# Fitting a nanobody to a Crp/Fnr family regulator

The nanobody covered a patch of a Crp/Fnr family transcriptional regulator made up of the N-terminal helix and the strands and loops beside it. All structures and outcomes described here came from computation, and none was measured experimentally.

Target sequence: MNKQIWYIQQLDLFKGITKEKLEYIDSLFDMKEYIKREVIFEPGDKNKVFIVKTGIVEIYQLNYSGKKVIIERLLPGSFFGDLGTEGKSELFVEATTNSYVCGLNKDRFFLLISQYPDISAKLMKQLFDRLLQVEKRMSSIASDNVFQRFIKLLLSLGKTKSSGHMEISNQYTHEELSQMLGISRQTVSTIINQLEKKGLIQRKGKLIYFNPSILTSHAD

Starting nanobody: QVQLVESGGGLVQAGDSLRLSCAASGRTDSLAIMGWFRQAPGKERERVASILTFNGSTDYADSVKGRFTISRDNAKRTLYLQMNTLKPEDTAVYYCAAKDYRGEEYWGQGTQVTVSS

Predicted starting complex, target first:
Amino acid sequence: MNKQIWYIQQLDLFKGITKEKLEYIDSLFDMKEYIKREVIFEPGDKNKVFIVKTGIVEIYQLNYSGKKVIIERLLPGSFFGDLGTEGKSELFVEATTNSYVCGLNKDRFFLLISQYPDISAKLMKQLFDRLLQVEKRMSSIASDNVFQRFIKLLLSLGKTKSSGHMEISNQYTHEELSQMLGISRQTVSTIINQLEKKGLIQRKGKLIYFNPSILTSHAD
Amino acid sequence: QVQLVESGGGLVQAGDSLRLSCAASGRTDSLAIMGWFRQAPGKERERVASILTFNGSTDYADSVKGRFTISRDNAKRTLYLQMNTLKPEDTAVYYCAAKDYRGEEYWGQGTQVTVSS
């Protein structure tokens, strides 16, 4: 019996797929372990698709000063890579935690999605969700000041709890938040202190808590 | 590297509720999934409920859906199984289990749950 079946079947991408089909799908992948900060994909890489099996990876680029600008963090079940488009990617992908990542070349990726329509649909939804987030960030850059952008970032990182409050369960350093916003770490620290002083966010250990309705009302 | 210790089992009447706890210690920050399994005498071990550590998503066996609730307290490194409306068919040894990011499995010793009619 494949010892990873009960984990893989719980990932949204593979949910509802039978054990026999998962064994075949697994045979299409080349698995590799990446340690924290190891680069998985860099500019110029072509014709490979990756699916995060465990761990967290981040997509970033370097600005003109060489500072990392984080575009997105990807959770298990997410995919990334290149399908041989003519455009040149300027993106890096690296592991932020120790991670297992499944790789497949372009041909095996197309075989996967052609044979499993449910997987194709879920990957399409991921692309649309990711595009929506990019569109929201572009709109925010065009119209929002730094404070408003910070509040929108918190809303995007949070998960809604049964109480209606949002919680950010991943630990983000101030440097990491600065990389997500393209601002200085000091500015991040200043905004966090202001929000906490005003009671708009609360820290409980390493968790950040807030009421999204109240936080949004202060984003003028 | 990860130790799991179950508690909270016992004898209850049909219709009662019971809450199982699983204390996790060691390298728990590397766990990808945690769950509860059960094994009745003469039967194969079956998954009861599981929770993904990275987003809290849960899944349940059909036989317990709506009656059992899995939850996790990150601060206490504790996994819970709330079992409501217990039936004699729920009688089994209940095991806490986890997998790390490499796919290594960890198992507790089990706690007996007996539901009398």

Numbering is sequential along each chain and follows no antibody scheme. In the starting model, all three CDRs and part of the framework gathered around the target's helical W6, Y7 and Q10. CDR2 also reached the target's L11, L75 and P76, while CDR3 lay against its E33, T54, N98 and Y100.

## Step 1: R102K

In CDR3, R102 formed a salt bridge with target E33 and rested against target Y100. With lysine there, the binder was predicted to outperform the starting design, and it became the running best. K102 made the same interactions in this model, so the contacts did not explain the gain.

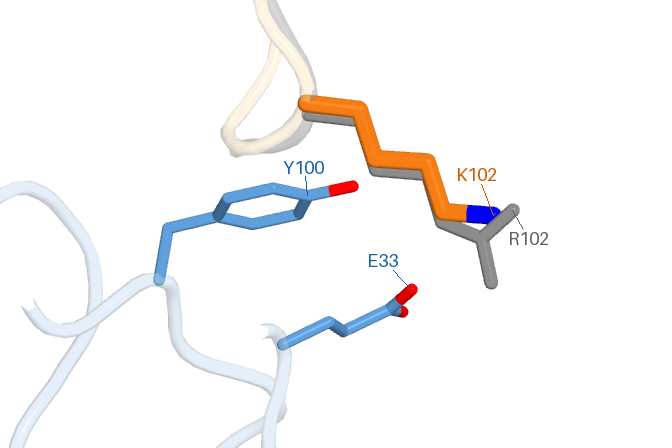
R102K beside target E33 and Y100, with the old side chain in gray, the new one in orange and target residues in blue. Throughout, dashed lines are the polar contacts of just the one model drawn; the text follows the consensus of the predictions, so the two can differ.

## Step 2: K99L

The binder's K99, also in CDR3, lay against target K3, Q4 and W6 and hydrogen-bonded to the K3 backbone. The predicted effect of leucine was much stronger binding, and the substitution was kept. L99 gave up the contact with K3 but stayed against Q4 and W6. A hydrophobic side chain probably suited this aromatic helix face better than a charge that had to shed water near another lysine.

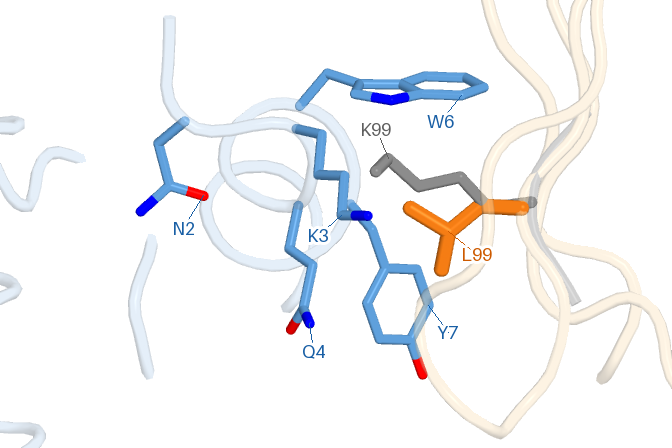
K99L with target N2, K3, Q4, W6 and Y7.

## Step 3: I51V

I51 in CDR2 only grazed target Q10. For the valine variant, expected binding was on par with the running best's, so isoleucine stayed. V51 was just as peripheral, which probably explains why trimming it mattered little. A contact gained between binder R47 and target W6 brought no evident benefit.

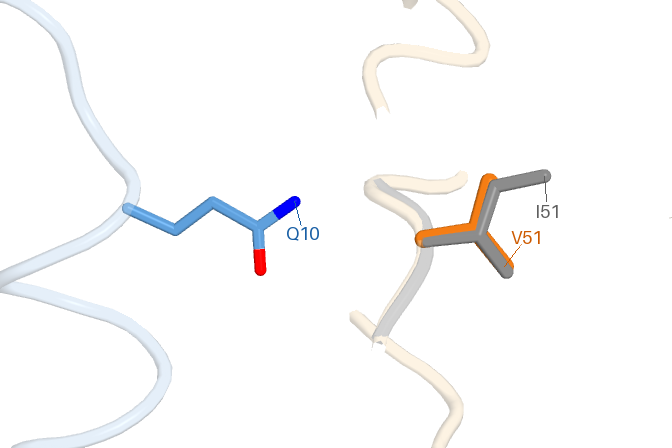
I51V near target Q10, with the old binder superimposed on the new pose.

## Step 4: A32Q

The small A32 in CDR1 touched target Y7. The glutamine variant was predicted to associate more readily than the running best, and replaced it. Q32 kept Y7, extended to target T54 and hydrogen-bonded to the backbone of target G55. Its length and amide tip apparently let it bridge the helix and the adjoining loop.

Other contacts shifted and may have contributed. Binder R47 and F54 gained target W6 and Y7, respectively, while binder L99 and Y101 lost their respective packing against target W6 and T54.

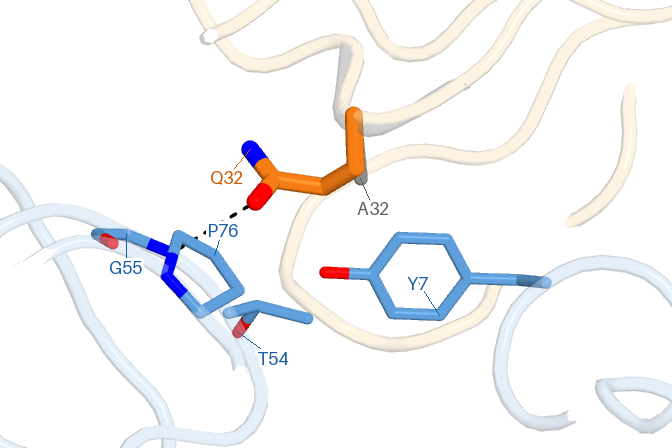
A32Q with target Y7, T54, G55 and P76, the old binder overlaid on the new pose.

## Step 5: Y101L

The binder's Y101, in CDR3, lay across target E33, N98, S99 and Y100, with a hydrogen bond to E33 and a backbone hydrogen bond to target T54. With leucine, the binder was predicted to fall far short of the running best. L101 retained only the backbone bond and the contact with N98. A branched aliphatic group could presumably replace neither the flat ring nor its hydroxyl, and tyrosine stayed.

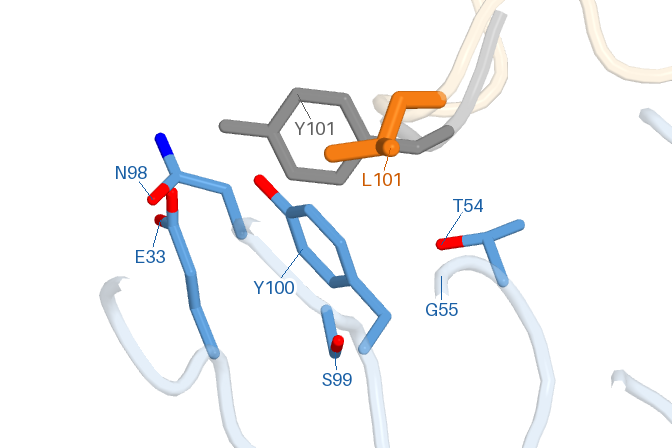
Y101L with target E33, T54, G55, N98, S99 and Y100.

## Step 6: I33L

The binder's I33, in CDR1, nestled among target W6, Y7 and Q10. The computed effect of leucine was much weaker binding, and it was dropped. L33 touched only Y7, and target W6 also lost its packing with binder A97 and its hydrogen bond with binder E105. Since the two side chains are isomers, the site seemed to select for shape as well as hydrophobicity.

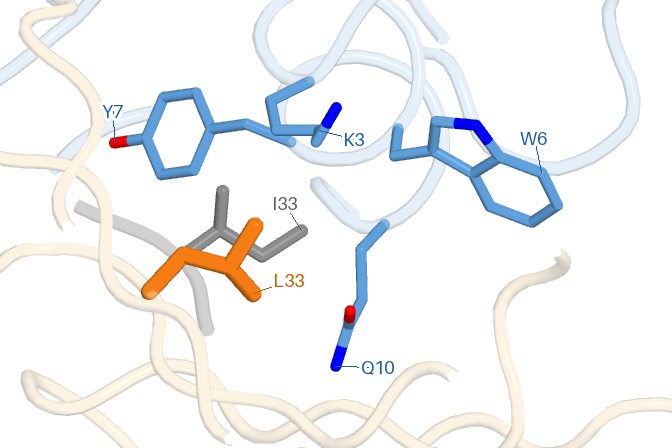
I33L with target K3, W6, Y7 and Q10.

## Step 7: Y101A

This substitution removed the binder's Y101 ring from target E33, N98, S99 and Y100. Binding was expected to be weaker than the running best's, so it was not kept. A101 held only the backbone hydrogen bond to target T54, suggesting that the main chain stayed in place while the side chain's contribution was lost.

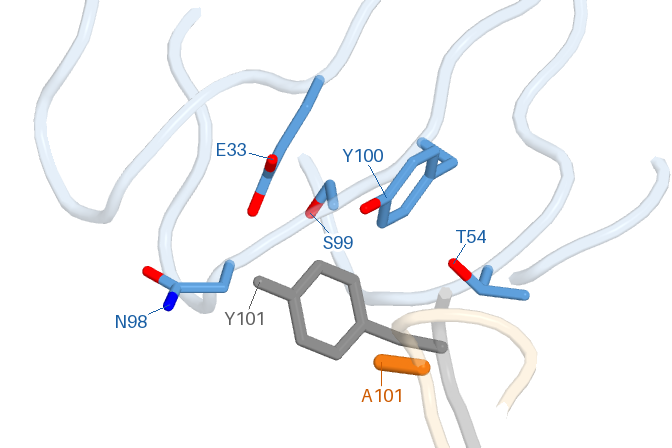
Y101A with target E33, T54, N98, S99 and Y100.

## Step 8: L99P

In the running best, binder L99 leaned on target Q4 and Y7. The proline variant was predicted to associate far less readily and was set aside. P99 touched target W6 instead, and binder A97 lost its contact with that tryptophan. Proline's short reach and constrained backbone may have altered how CDR3 met the helix.

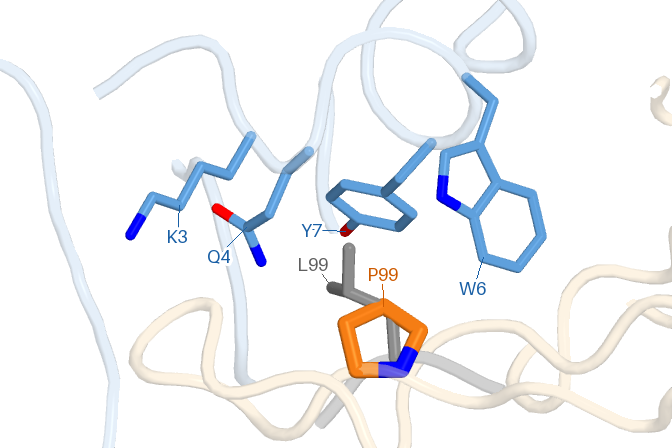
L99P with target K3, Q4, W6 and Y7.

## Step 9: G103N

G103 in CDR3 made only glancing contact with target Q4. With asparagine, the binder was predicted to underperform the running best, so glycine remained. N103 packed against Q4 and made a backbone hydrogen bond to it, and binder L99 regained target W6, but binder E105 lost its hydrogen bond to W6. That loss, or the loss of glycine's backbone freedom, may have outweighed the additions.

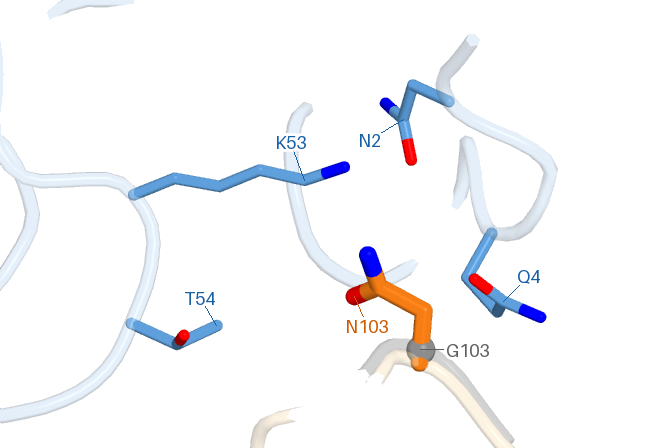
G103N with target N2, Q4, K53 and T54.

## Step 10: Q32Y

Binder Q32 spanned target Y7, T54 and the G55 backbone. The predicted effect of tyrosine was far weaker binding, and glutamine was retained. The variant could not be placed reliably on the target, so its contacts were unknown. Possibly a rigid ring was too bulky for a space that accepted alanine or the flexible glutamine.

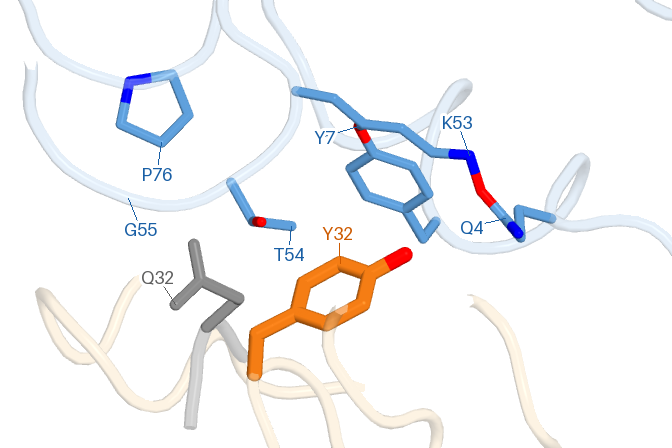
Q32Y with target Q4, Y7, K53, T54, G55 and P76.

## Step 11: I33K

Here lysine replaced the binder isoleucine seated against target W6, Y7 and Q10. Expected binding fell well below the running best's, a large drop, and the variant was discarded. No trustworthy model of the complex emerged. As with leucine, the isoleucine shape was lost, and burying a charge probably added a cost.

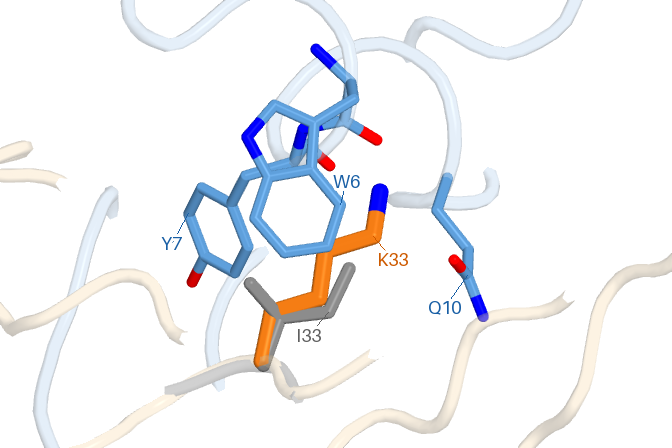
I33K superimposed on the earlier design's pose, with target W6, Y7 and Q10.

## Step 12: F54Y

The binder's F54, in CDR2, sat among target Y7, L11, L75 and P76. The tyrosine variant was modelled as associating much less readily and was not carried forward. Y54 kept L75 and P76 but lost Y7 and L11. The added hydroxyl was probably hard to accommodate in this nonpolar patch and displaced the ring.

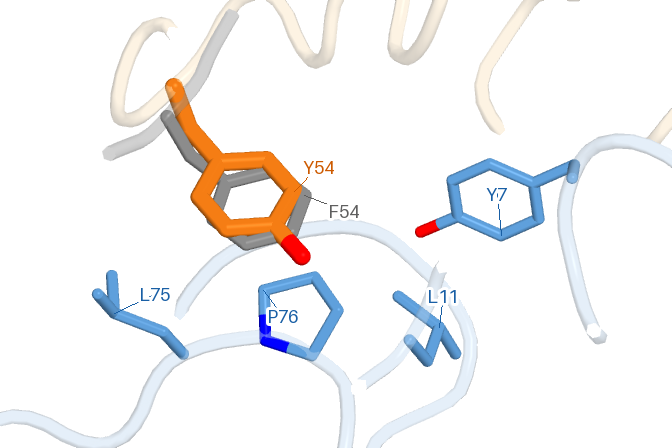
F54Y with target Y7, L11, L75 and P76.

## Step 13: K102Y

In the running best, binder K102 rested on target Y100, and its earlier salt bridge was no longer seen. With tyrosine, the binder was predicted to underperform by a wide margin, so lysine stayed. The pose was too uncertain to explain why, although the position may prefer a flexible, positive side chain near target E33.

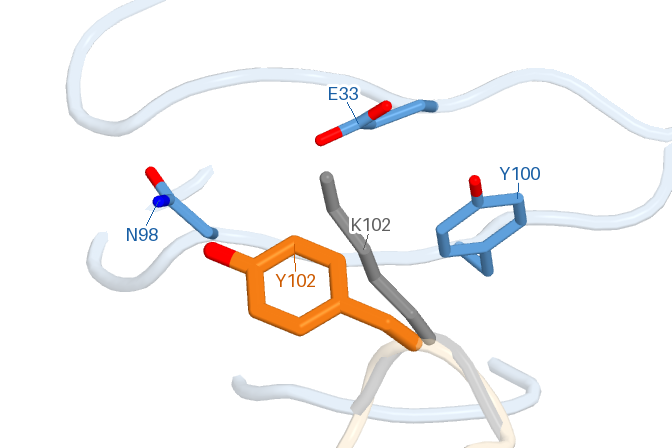
K102Y overlaid on the earlier design's pose, with target E33, N98 and Y100.

## Step 14: Y101S

Serine replaced binder Y101, which hydrogen-bonded to target E33 and covered target N98 through Y100. The computed effect was weaker binding, and the running best stood. S101 kept just the backbone bond to target T54, its hydroxyl presumably unable to reach E33. Serine and alanine both cost less than leucine, hinting that ill-fitting bulk was worse here than a gap.

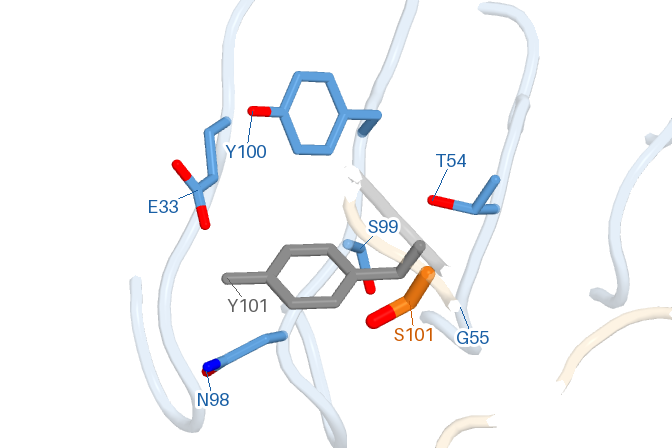
Y101S with target E33, T54, G55, N98, S99 and Y100.

## Step 15: N55Y

N55 in CDR2 just brushed target L75 and K159. For the tyrosine variant, binding was expected to be far weaker than the running best's, and it was rejected. There was no dependable pose from which to read a cause. The ring may have crowded the target or disturbed the loop carrying binder F54.

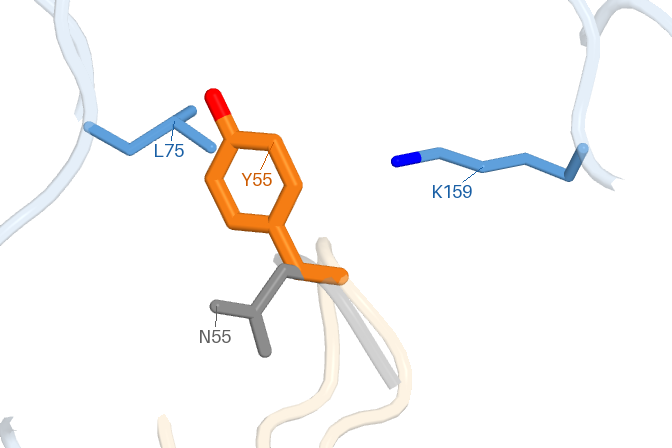
N55Y placed on the earlier design's pose, with target L75 and K159.

## The resulting design and the target's preferences

The best design carried A32Q+K99L+R102K and was predicted to bind far better than the start, with a confidently modelled interface.

Final nanobody: QVQLVESGGGLVQAGDSLRLSCAASGRTDSLQIMGWFRQAPGKERERVASILTFNGSTDYADSVKGRFTISRDNAKRTLYLQMNTLKPEDTAVYYCAALDYKGEEYWGQGTQVTVSS

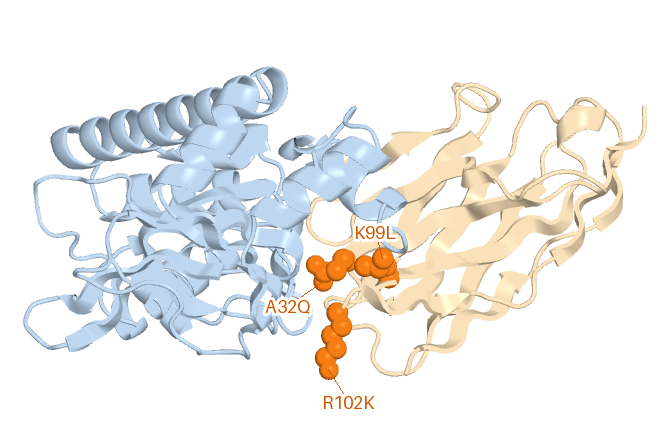
The whole final complex, with the target in pale blue, the binder in pale orange and side chains that differ from the start as orange spheres.

The predictions favored a binder that enclosed the target's W6, Y7 and Q10, with isoleucine at binder position 33 and leucine at 99. Binder F37, R47, S50, L52, S57, D59, A97 and E105 completed that surface but were never varied. Beyond the helix, the models preferred binder Q32 reaching the target's G55 backbone, the nonpolar ring of binder F54 against target L11, L75 and P76, and binder Y101 across target E33 and N98 through Y100, with binder K102 beside it.

The changes to avoid in the binder, by the same predictions, were altered branching or a charge at 33, proline at 99, loss of the ring at 101, asparagine in place of G103, and tyrosine at 32, 54, 55 or 102.